# Editing an antibody Fv against NADH dehydrogenase subunit E

Target, NADH dehydrogenase subunit E from Roseobacteraceae: MKRMMAAASAGLVLTLGACIAPPEGVNPEDVQEYKLAAASIGCEMATEADFQPVELQAGLTREQSTGITSYLLSKGEAERLPGGGVKLTTGACS

Starting Fv, with VH and VL each numbered sequentially: VH: QVQLVQSGAEVKKPGASVKVSCKAFGYFFGIGEMHWVRQAPGQGLEWVGWIFPLDGYTNYAQKFQGRVTMTRDTSISTAYMELSRLRSDDTAVYYCARNINHPTPDAIWGQGTMVTVSS VL: DIQMTQSPSSVSASVGDRVTIACRASESIDDYLNWYQQRPGKAPQLLIYAASNLASGVPSRFSGSGSGTDFTLTINSLQPEDFATYYCQQTYDTSGTFGGGTKLEIK

Computed backbone of the complex, before any changes:
């Protein structure tokens, strides 16, 4: 009866943690601090200069902030700006 | 100095693949779309696609769907374009270019990589 | 896809002339249009962004105008270094489509 299960097993592989895994060394509190910091500058990081205050406020390295941004993009909680940069769309930025 | 430096010229046979690299200097590689644009000898500019380096998301021109793969390595600020199943009309200069699809003055082009496909 | 049509495909002109190059979009792109100059054997260089804004270091003899579907690049008082190929490029959607180019040749 479970004919869909053969296709679902391939679909199940699509949900491996590559798309939704948080960055190594980053806990949920770090993600929340990042979101709050991004909101404090208006939710958009169009240039490197926009990342600096977010990283300082949230106590994050560039690598961590980049990883969190990639994670939020994979979850649909951020979007890419057509001209470059990113905009958060969740929490205080929704 | 913001600049993009591309890998050297390539000569390939039909049916082969080519992978061109583009290393970024002087800016935060993670944001800003990295575009690939080609130009056949004596012809105009043809957009191939772009990659968003931060998360690796790609958008390809329909003509190249299924033959092009764009990747990046953020640890070395380098973008890659791989084109497979090459044919003679893929002979062109391939450019990487940053942020060319928006109305701001920060568009930067690489020097180009000549790819020649001949039997 | 948004299609970009440039005209003319080539133009012959003399130093000191005024030249106008046209670009038409298949649908409205507001002012989301760039102009590039390409000299032989070189990468394209940004000339005009957002239809009318000069890029850094571009001489004031270059100007851009238009919005919607019809755009122009104007070169006042042509100089020898202006003989090149010019491309428009829409930046309205994510694809960044180019016009076919206009080759500006010395008469």
């Amino acid at each position: 009866m479970k004919r869909m299960m053969a296709a679902a097993s391939a679909g199940l592989v699509l949900t491996l943690g590559a798309c939704i895994a948080p960055p190594e060394g980053v806990n949920p509190e770090d993600v929340q601090e990042y979101k709050l910091a991004a909101a404090s500058i208006g939710c958009e990081m169009a240039t490197e200069a926009d990342f600096q205050p977010v990283e300082l406020q949230a106590g994050l390295t560039r690598e961590q902030s980049t990883g969190i941004t990639s994670y939020l993009l994979s979850k649909g909680e951020a979007e890419r700006l057509p001209g470059g940069g990113v905009k958060l769309t969740t929490g205080a930025c929704s | 100095q913001v600049q993009l430096v591309q890998s050297g010229a390539e000569v390939k046979k039909p049916g082969a693949s080519v992978k061109v690299s583009c290393k970024a200097f002087g800016y935060f590689f993670g944001i800003g779309e990295m575009h690939w644009v080609r130009q056949a000898p004596g012809q105009g500019l043809e957009w191939v696609g772009w990659i968003f380096p931060l998360d690796g998301y790609t958008n390809y021109a329909q003509k190249f769907q299924g033959r092009v793969t764009m990747t990046r390595d953020t640890s070395i600020s380098t973008a890659y374009m791989e084109l497979s199943r090459l044919r003679s009309d893929d002979t062109a200069v391939y450019y990487c270019a940053r942020n060319i699809n928006h109305p701001t003055p920060d568009a930067i082009w690489g020097q180009g990589t000549m790819v020649t496909v001949s039997s | 896809d948004i299609q970009m049509t440039q005209s003319p495909s080539s133009v012959s002109a003399s130093v000191g002339d005024r030249v106008t190059i046209a670009c038409r979009a298949s649908e409205s792109i507001d002012d989301y249009l760039n102009w590039y100059q390409q000299r032989p054997g070189k990468a394209p260089q940004l000339l005009i962004y957002a239809a009318s804004n000069l890029a850094s270091g571009v001489p004031s003899r270059f100007s851009g105008s238009g919005s919607g579907t019809d755009f122009t690049l104007t070169i006042n008082s042509l100089q020898p270094e202006d003989f090149a190929t010019y491309y428009c490029q829409q930046t309205y959607d994510t694809s960044g489509t180019f016009g076919g180019g206009t080759k500006l040749e010395i008469k």

Nothing here is measured; every structure and outcome is a computed prediction.

## Round 1: VH H102P

VH H102, in CDR-H3, rests against target G83. Should proline here be considered a downgrade from the starting design?

Prediction: No, an upgrade, and it becomes the running best. The contact moves to target P82. Proline may stiffen the loop while offering a compatible nonpolar ring.

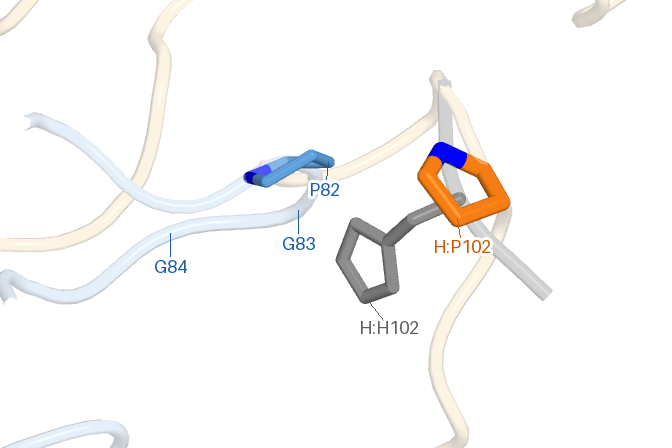
VH H102P near target P82, G83 and G84, with the old side chain gray, the new one orange and target residues blue. The close-ups each come from a single predicted structure, whose polar contacts are dashed; some don't hold up in repeat predictions, and the text doesn't count them.

## Round 2: VH F28N and G30P

In CDR-H1, VH F28 lies against target E48, F51 and R62, while VH G30 has no stable contact. Which tag fits this variant: better, worse or tie?

Prediction: Worse, by far. No reliable pose emerges, so the new contacts are unknown. Losing the aromatic ring, constraining the backbone, or both could be responsible.

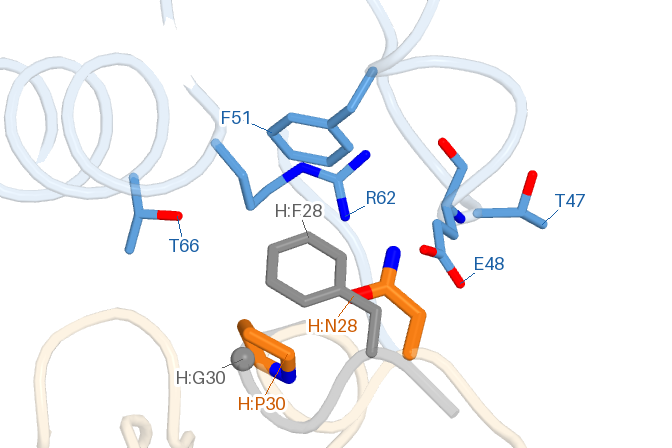
VH F28N and G30P, laid onto the earlier pose, near target T47, E48, F51, R62 and T66.

## Round 3: VH P103K

VH P103, in CDR-H3, makes no lasting target contact. How does lysine change binding?

Prediction: Modelled binding stays about the same, and the edit is not kept. Lysine finds no partner either. VH I31 leaves target G85 and VH P102 leaves target P82, apparently at little cost.

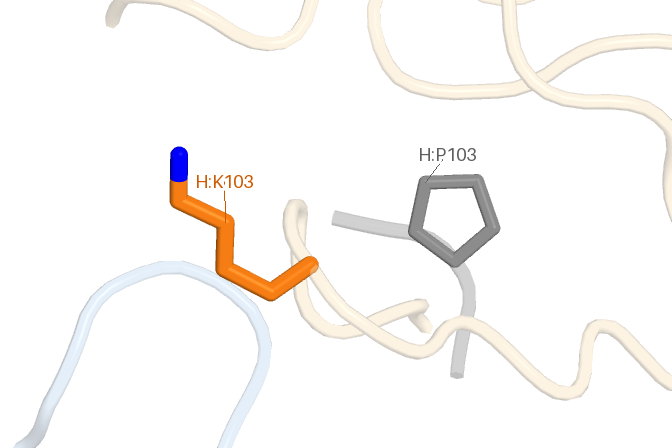
VH P103K, with the old binder laid onto the new pose and no target residue near enough to draw.

## Round 4: VH Y27A and F28Y

VH Y27 grazes target E48, and VH F28 meets target E48, F51 and R62. Might this variant bind more poorly?

Prediction: Yes, far poorer binding is expected. Alanine makes no steady contact. The new tyrosine touches target T66 and E48, hydrogen-bonding to the latter through its backbone, but leaves F51 and R62. Its hydroxyl may fit that patch badly, though either edit could contribute.

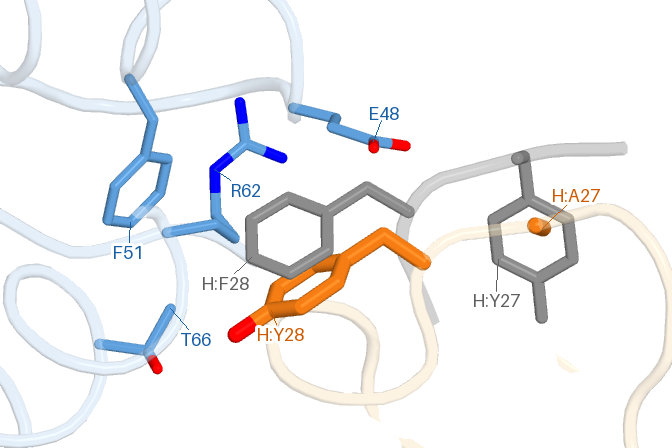
VH Y27A and F28Y near target E48, F51, R62 and T66.

## Round 5: VL D93S and T94D

Neither original CDR-L3 residue holds a steady contact. Do these edits strengthen or weaken binding?

Prediction: They are predicted to strengthen it, and both are kept. VL D94 forms a salt bridge with target R3 and touches A6, while VL S93 brushes target R3. Moving the negative charge along one position probably brings it within the arginine's reach.

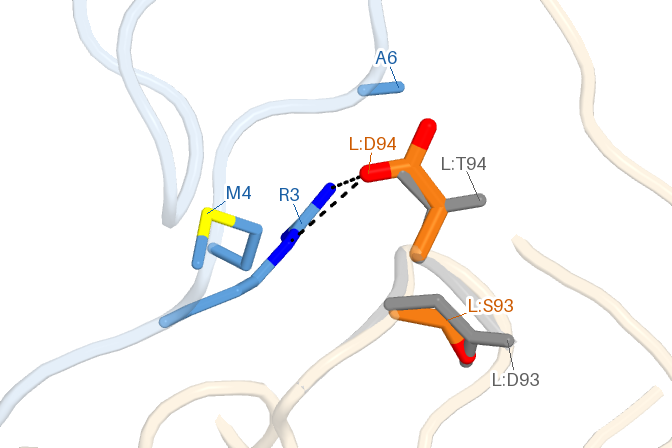
VL D93S and T94D near target R3, M4 and A6, with the old binder laid onto the new pose.

## Round 6: VH L54F and VL T91D

VH L54, in CDR-H2, sits against target helix residues T69 and S70. VL T91, in CDR-L3, hydrogen-bonds to the target backbone at K2 and M4. Do the edits improve recognition?

Prediction: No, computed recognition worsens sharply. Phenylalanine reaches target F51, L73 and V86, among others, but aspartate loses the threonine's bonds and the pose shifts. Either the added bulk or the lost bonds could displace the binder.

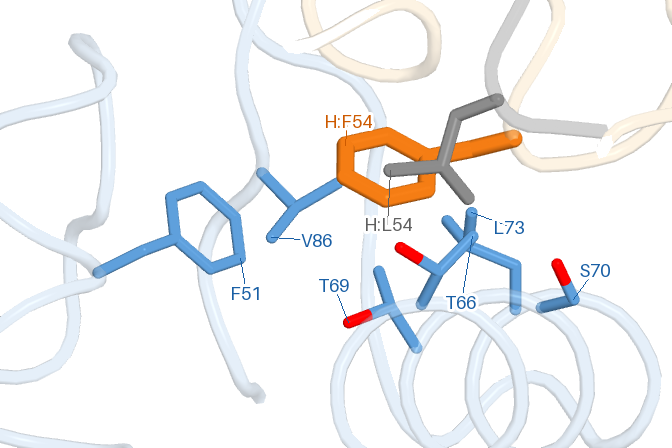
VH L54F among target F51, T66, T69, S70, L73 and V86.

## Round 7: VH G32S and VL Y32D

VH G32, in CDR-H1, shares a backbone hydrogen bond with target G84. VL Y32, in CDR-L1, covers target K2, R3 and M4. Is this variant a downgrade from the running best?

Prediction: No, an upgrade, and both edits carry forward. Neither new residue keeps a steady contact, but VH I31 gains contact with target T47 and a backbone bond to G85, and VH L54 regains target T66. The benefit may come from better seating of VH.

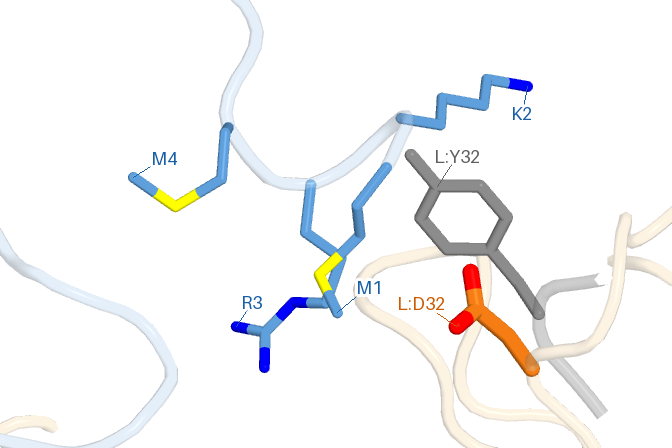
VL Y32D beside target M1, K2, R3 and M4.

## Round 8: VH F52Q and N101A

VH F52, in CDR-H2, presses on target R80 and V86. VH N101, in CDR-H3, touches target R3 and hydrogen-bonds to it through its backbone. Better, worse or tie?

Prediction: Much worse. Glutamine keeps target R80 but loses V86, and alanine releases R3. A polar side chain probably suits the valine poorly, though the two effects cannot be separated.

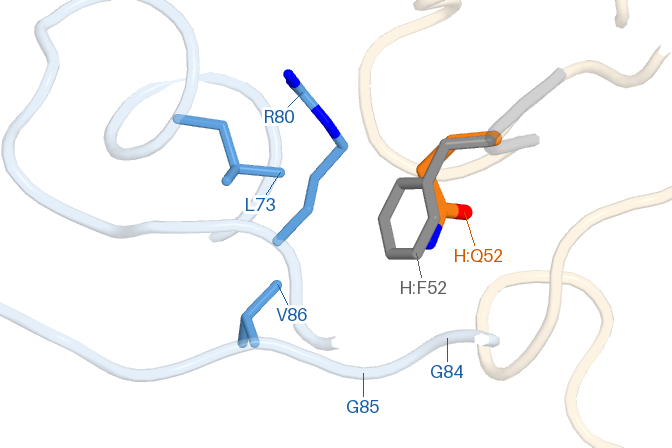
VH F52Q near target L73, R80, G84, G85 and V86.

## Round 9: VH P103K

VH P103 still lacks a stable contact in the updated running best. What does lysine do to binding now?

Prediction: It erodes predicted binding. Lysine again has no partner, while VH contacts with target G85, S70 and R3 are lost. Proline may support its neighbors in a way that matters more in this background.

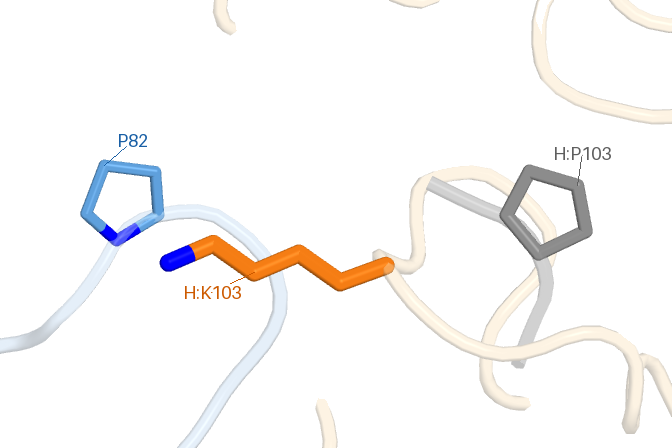
VH P103K near target P82, with the old binder laid onto the new pose.

## Round 10: VH Y57L

VH Y57, in CDR-H2, leans on target R80. Might the leucine variant bind more poorly?

Prediction: Yes, much poorer binding is expected. Leucine still touches target R80, while contacts around S70 rearrange. An aromatic face probably suits arginine's flat, charged group better than a branched chain does.

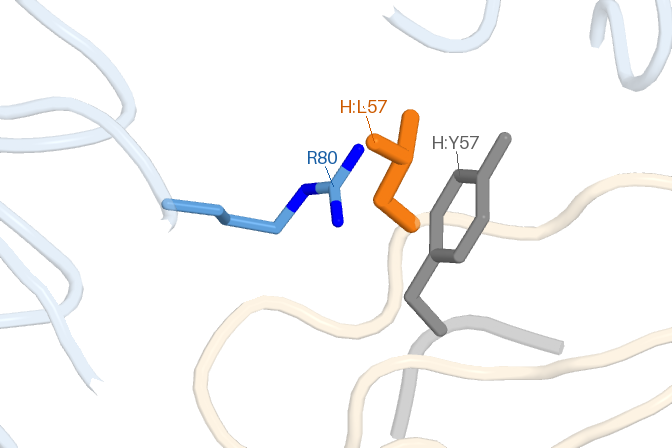
VH Y57L beside target R80.

## Round 11: VH Y57W and VL D32Y

VH Y57 contacts target R80, and VL D32 has no steady partner. Does this pair strengthen or weaken binding?

Prediction: It is predicted to weaken it. Tryptophan keeps target R80 and the restored tyrosine recovers K2, R3 and M4, but VH loses some packing at target G85 and S70. The larger rings may disturb its seating.

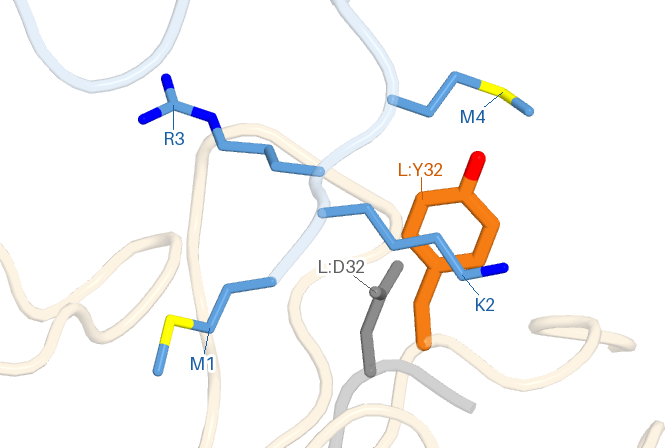
VL D32Y beside target M1, K2, R3 and M4.

## Round 12: VH N101A and VL D94E

Both original residues hold target R3, VH N101 by packing and a backbone hydrogen bond, VL D94 by a salt bridge. Does recognition improve?

Prediction: No, modelled recognition worsens. Alanine only skims target R3, and glutamate touches A6 without forming the bridge. Side-chain length seems to matter as well as charge.

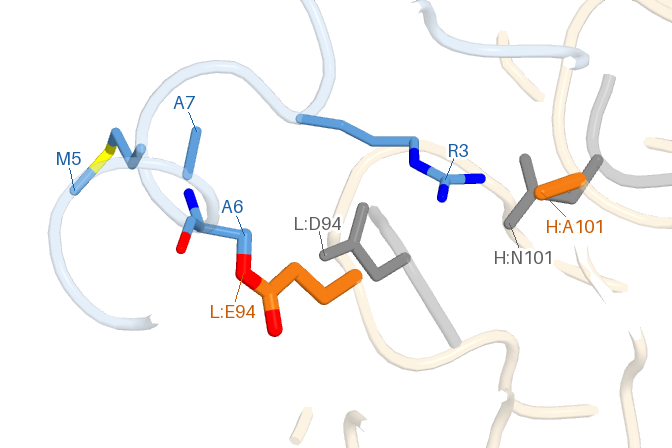
VH N101A and VL D94E near target R3, M5, A6 and A7.

## Round 13: VH T104V and VL T91S

VH T104, in CDR-H3, lightly touches target G83, as VL T91 does target R3. Should this variant count as a downgrade?

Prediction: Yes, a downgrade. Both light contacts disappear, as does the packing of VH N101 against target R3. The threonines may help shape their loops.

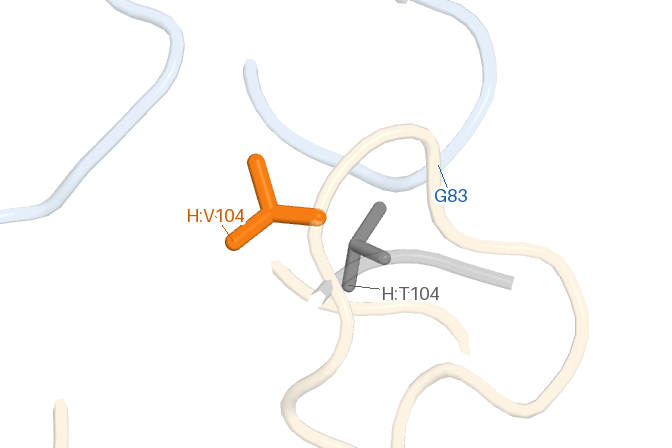
VH T104V near target G83.

## Round 14: VH N101E and VL Y92G

VH N101 holds target R3. VL Y92, in CDR-L3, rests on target K2 and shares a backbone hydrogen bond with R3. Which tag applies: better, worse or tie?

Prediction: Far worse. Glutamate meets target G83, glycine has no stable contact, and the pose shifts. VH E33 also loses its salt bridge to target R3, suggesting that the contacts around this arginine depend on one another.

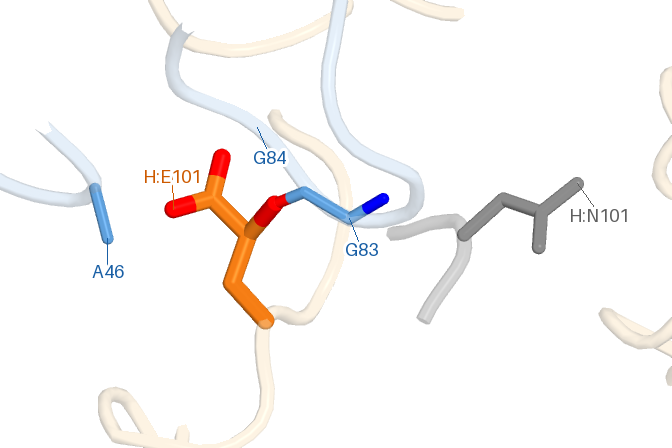
VH N101E near target A46, G83 and G84, with the old binder laid onto the new pose.

## Round 15: VH I31Q and VL D32Y

VH I31, in CDR-H1, nestles against target T47, F51 and G85, while VL D32 lacks a steady contact. Briefly, how does binding change?

Prediction: Computed binding declines. Glutamine adds a hydrogen bond to the backbone of target A46 but leaves F51, and tyrosine regains K2 and R3. Lost nonpolar packing is a plausible cause, though the tyrosine may contribute.

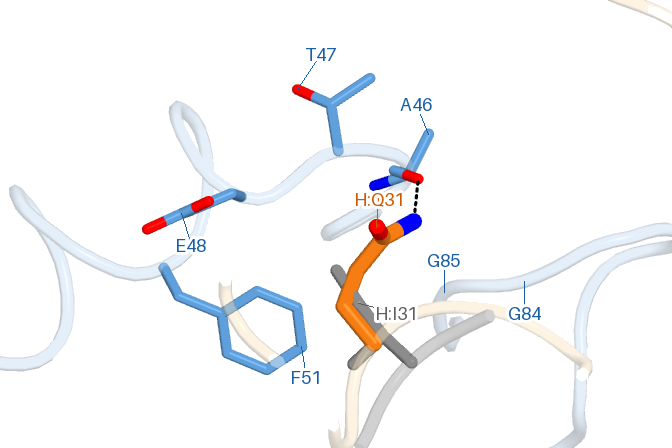
VH I31Q near target A46, T47, E48, F51, G84 and G85.

## Round 16: VH F52D and Y57Q

Both original rings contact target R80, and VH F52 also meets target V86. Might binding suffer?

Prediction: Yes, far poorer binding is expected. Aspartate forms salt bridges with target R3 and R80, but glutamine disengages, the pose moves, and VH I31 loses target F51 and G85. Charge pairing apparently cannot replace the aromatic packing.

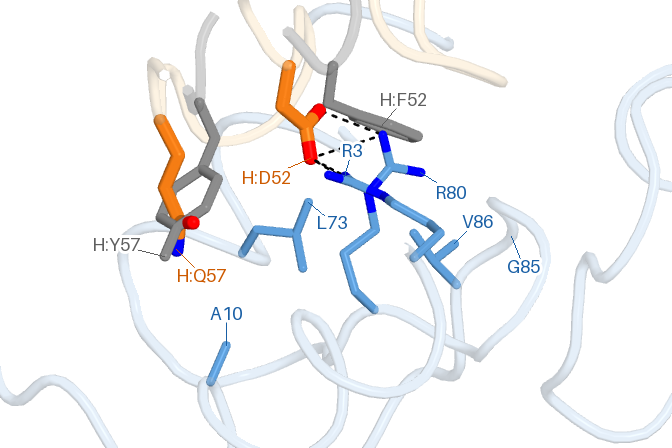
VH F52D and Y57Q near target R3, A10, L73, R80, G85 and V86.

## Round 17: VH N101S and VL D94E

VH N101 touches and hydrogen-bonds to target R3, which also pairs with VL D94. Is binding strengthened or weakened?

Prediction: It is predicted to weaken. Serine keeps the backbone bond but loses the packing, and glutamate merely brushes target R3 and M4. The missing salt bridge may again matter, although VL D94E is never tested alone.

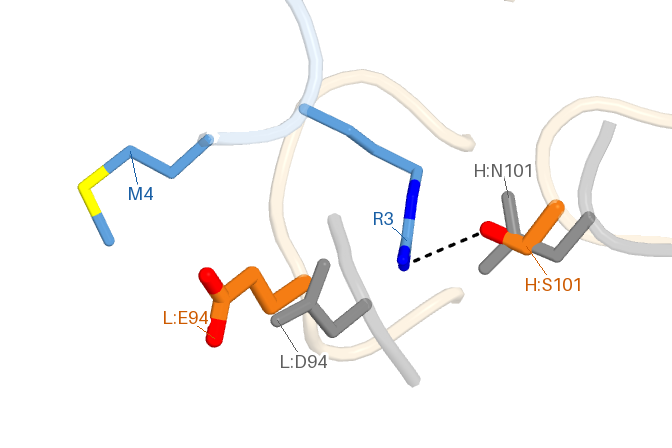
VH N101S and VL D94E near target R3 and M4.

## The final design

The round 7 design is the overall best, predicted to bind far better than the start. It carries VH G32S and H102P with VL Y32D, D93S and T94D.

Final sequence: VH: QVQLVQSGAEVKKPGASVKVSCKAFGYFFGISEMHWVRQAPGQGLEWVGWIFPLDGYTNYAQKFQGRVTMTRDTSISTAYMELSRLRSDDTAVYYCARNINPPTPDAIWGQGTMVTVSS VL: DIQMTQSPSSVSASVGDRVTIACRASESIDDDLNWYQQRPGKAPQLLIYAASNLASGVPSRFSGSGSGTDFTLTINSLQPEDFATYYCQQTYSDSGTFGGGTKLEIK

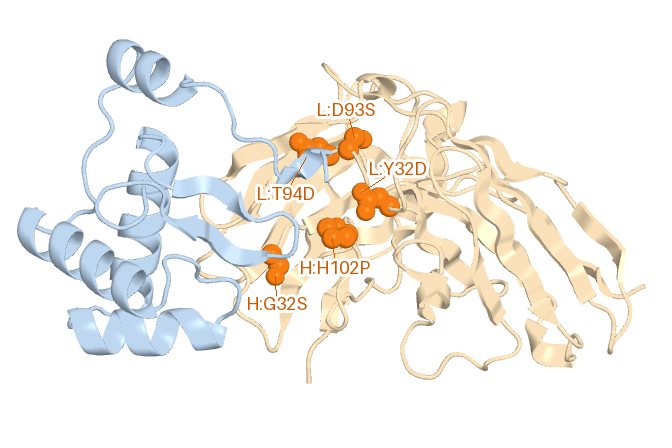
The final complex, with the target pale blue, the binder pale orange and side chains that differ from the start as orange spheres.

## What this target wants

The predictions favor aromatic and nonpolar packing from VH. In CDR-H1, that means F28 and I31 against target F51. In CDR-H2, it means F52 and Y57 around target R80, supported by a salt bridge from VH D55 and by VH L54 along the target helix. Proline suits VH position 102, beside target P82.

Target R3 is the other focus. It is held by salt bridges from VH E33 and the short acidic VL D94, and by backbone hydrogen bonds from VH N101 and VL Y92.

The predictions argue against replacing the interface rings of VH, lengthening VL D94, restoring VL Y32 or putting lysine at VH position 103, though much of this evidence comes from paired edits. They favor keeping both chains well seated over adding contacts that shift the pose.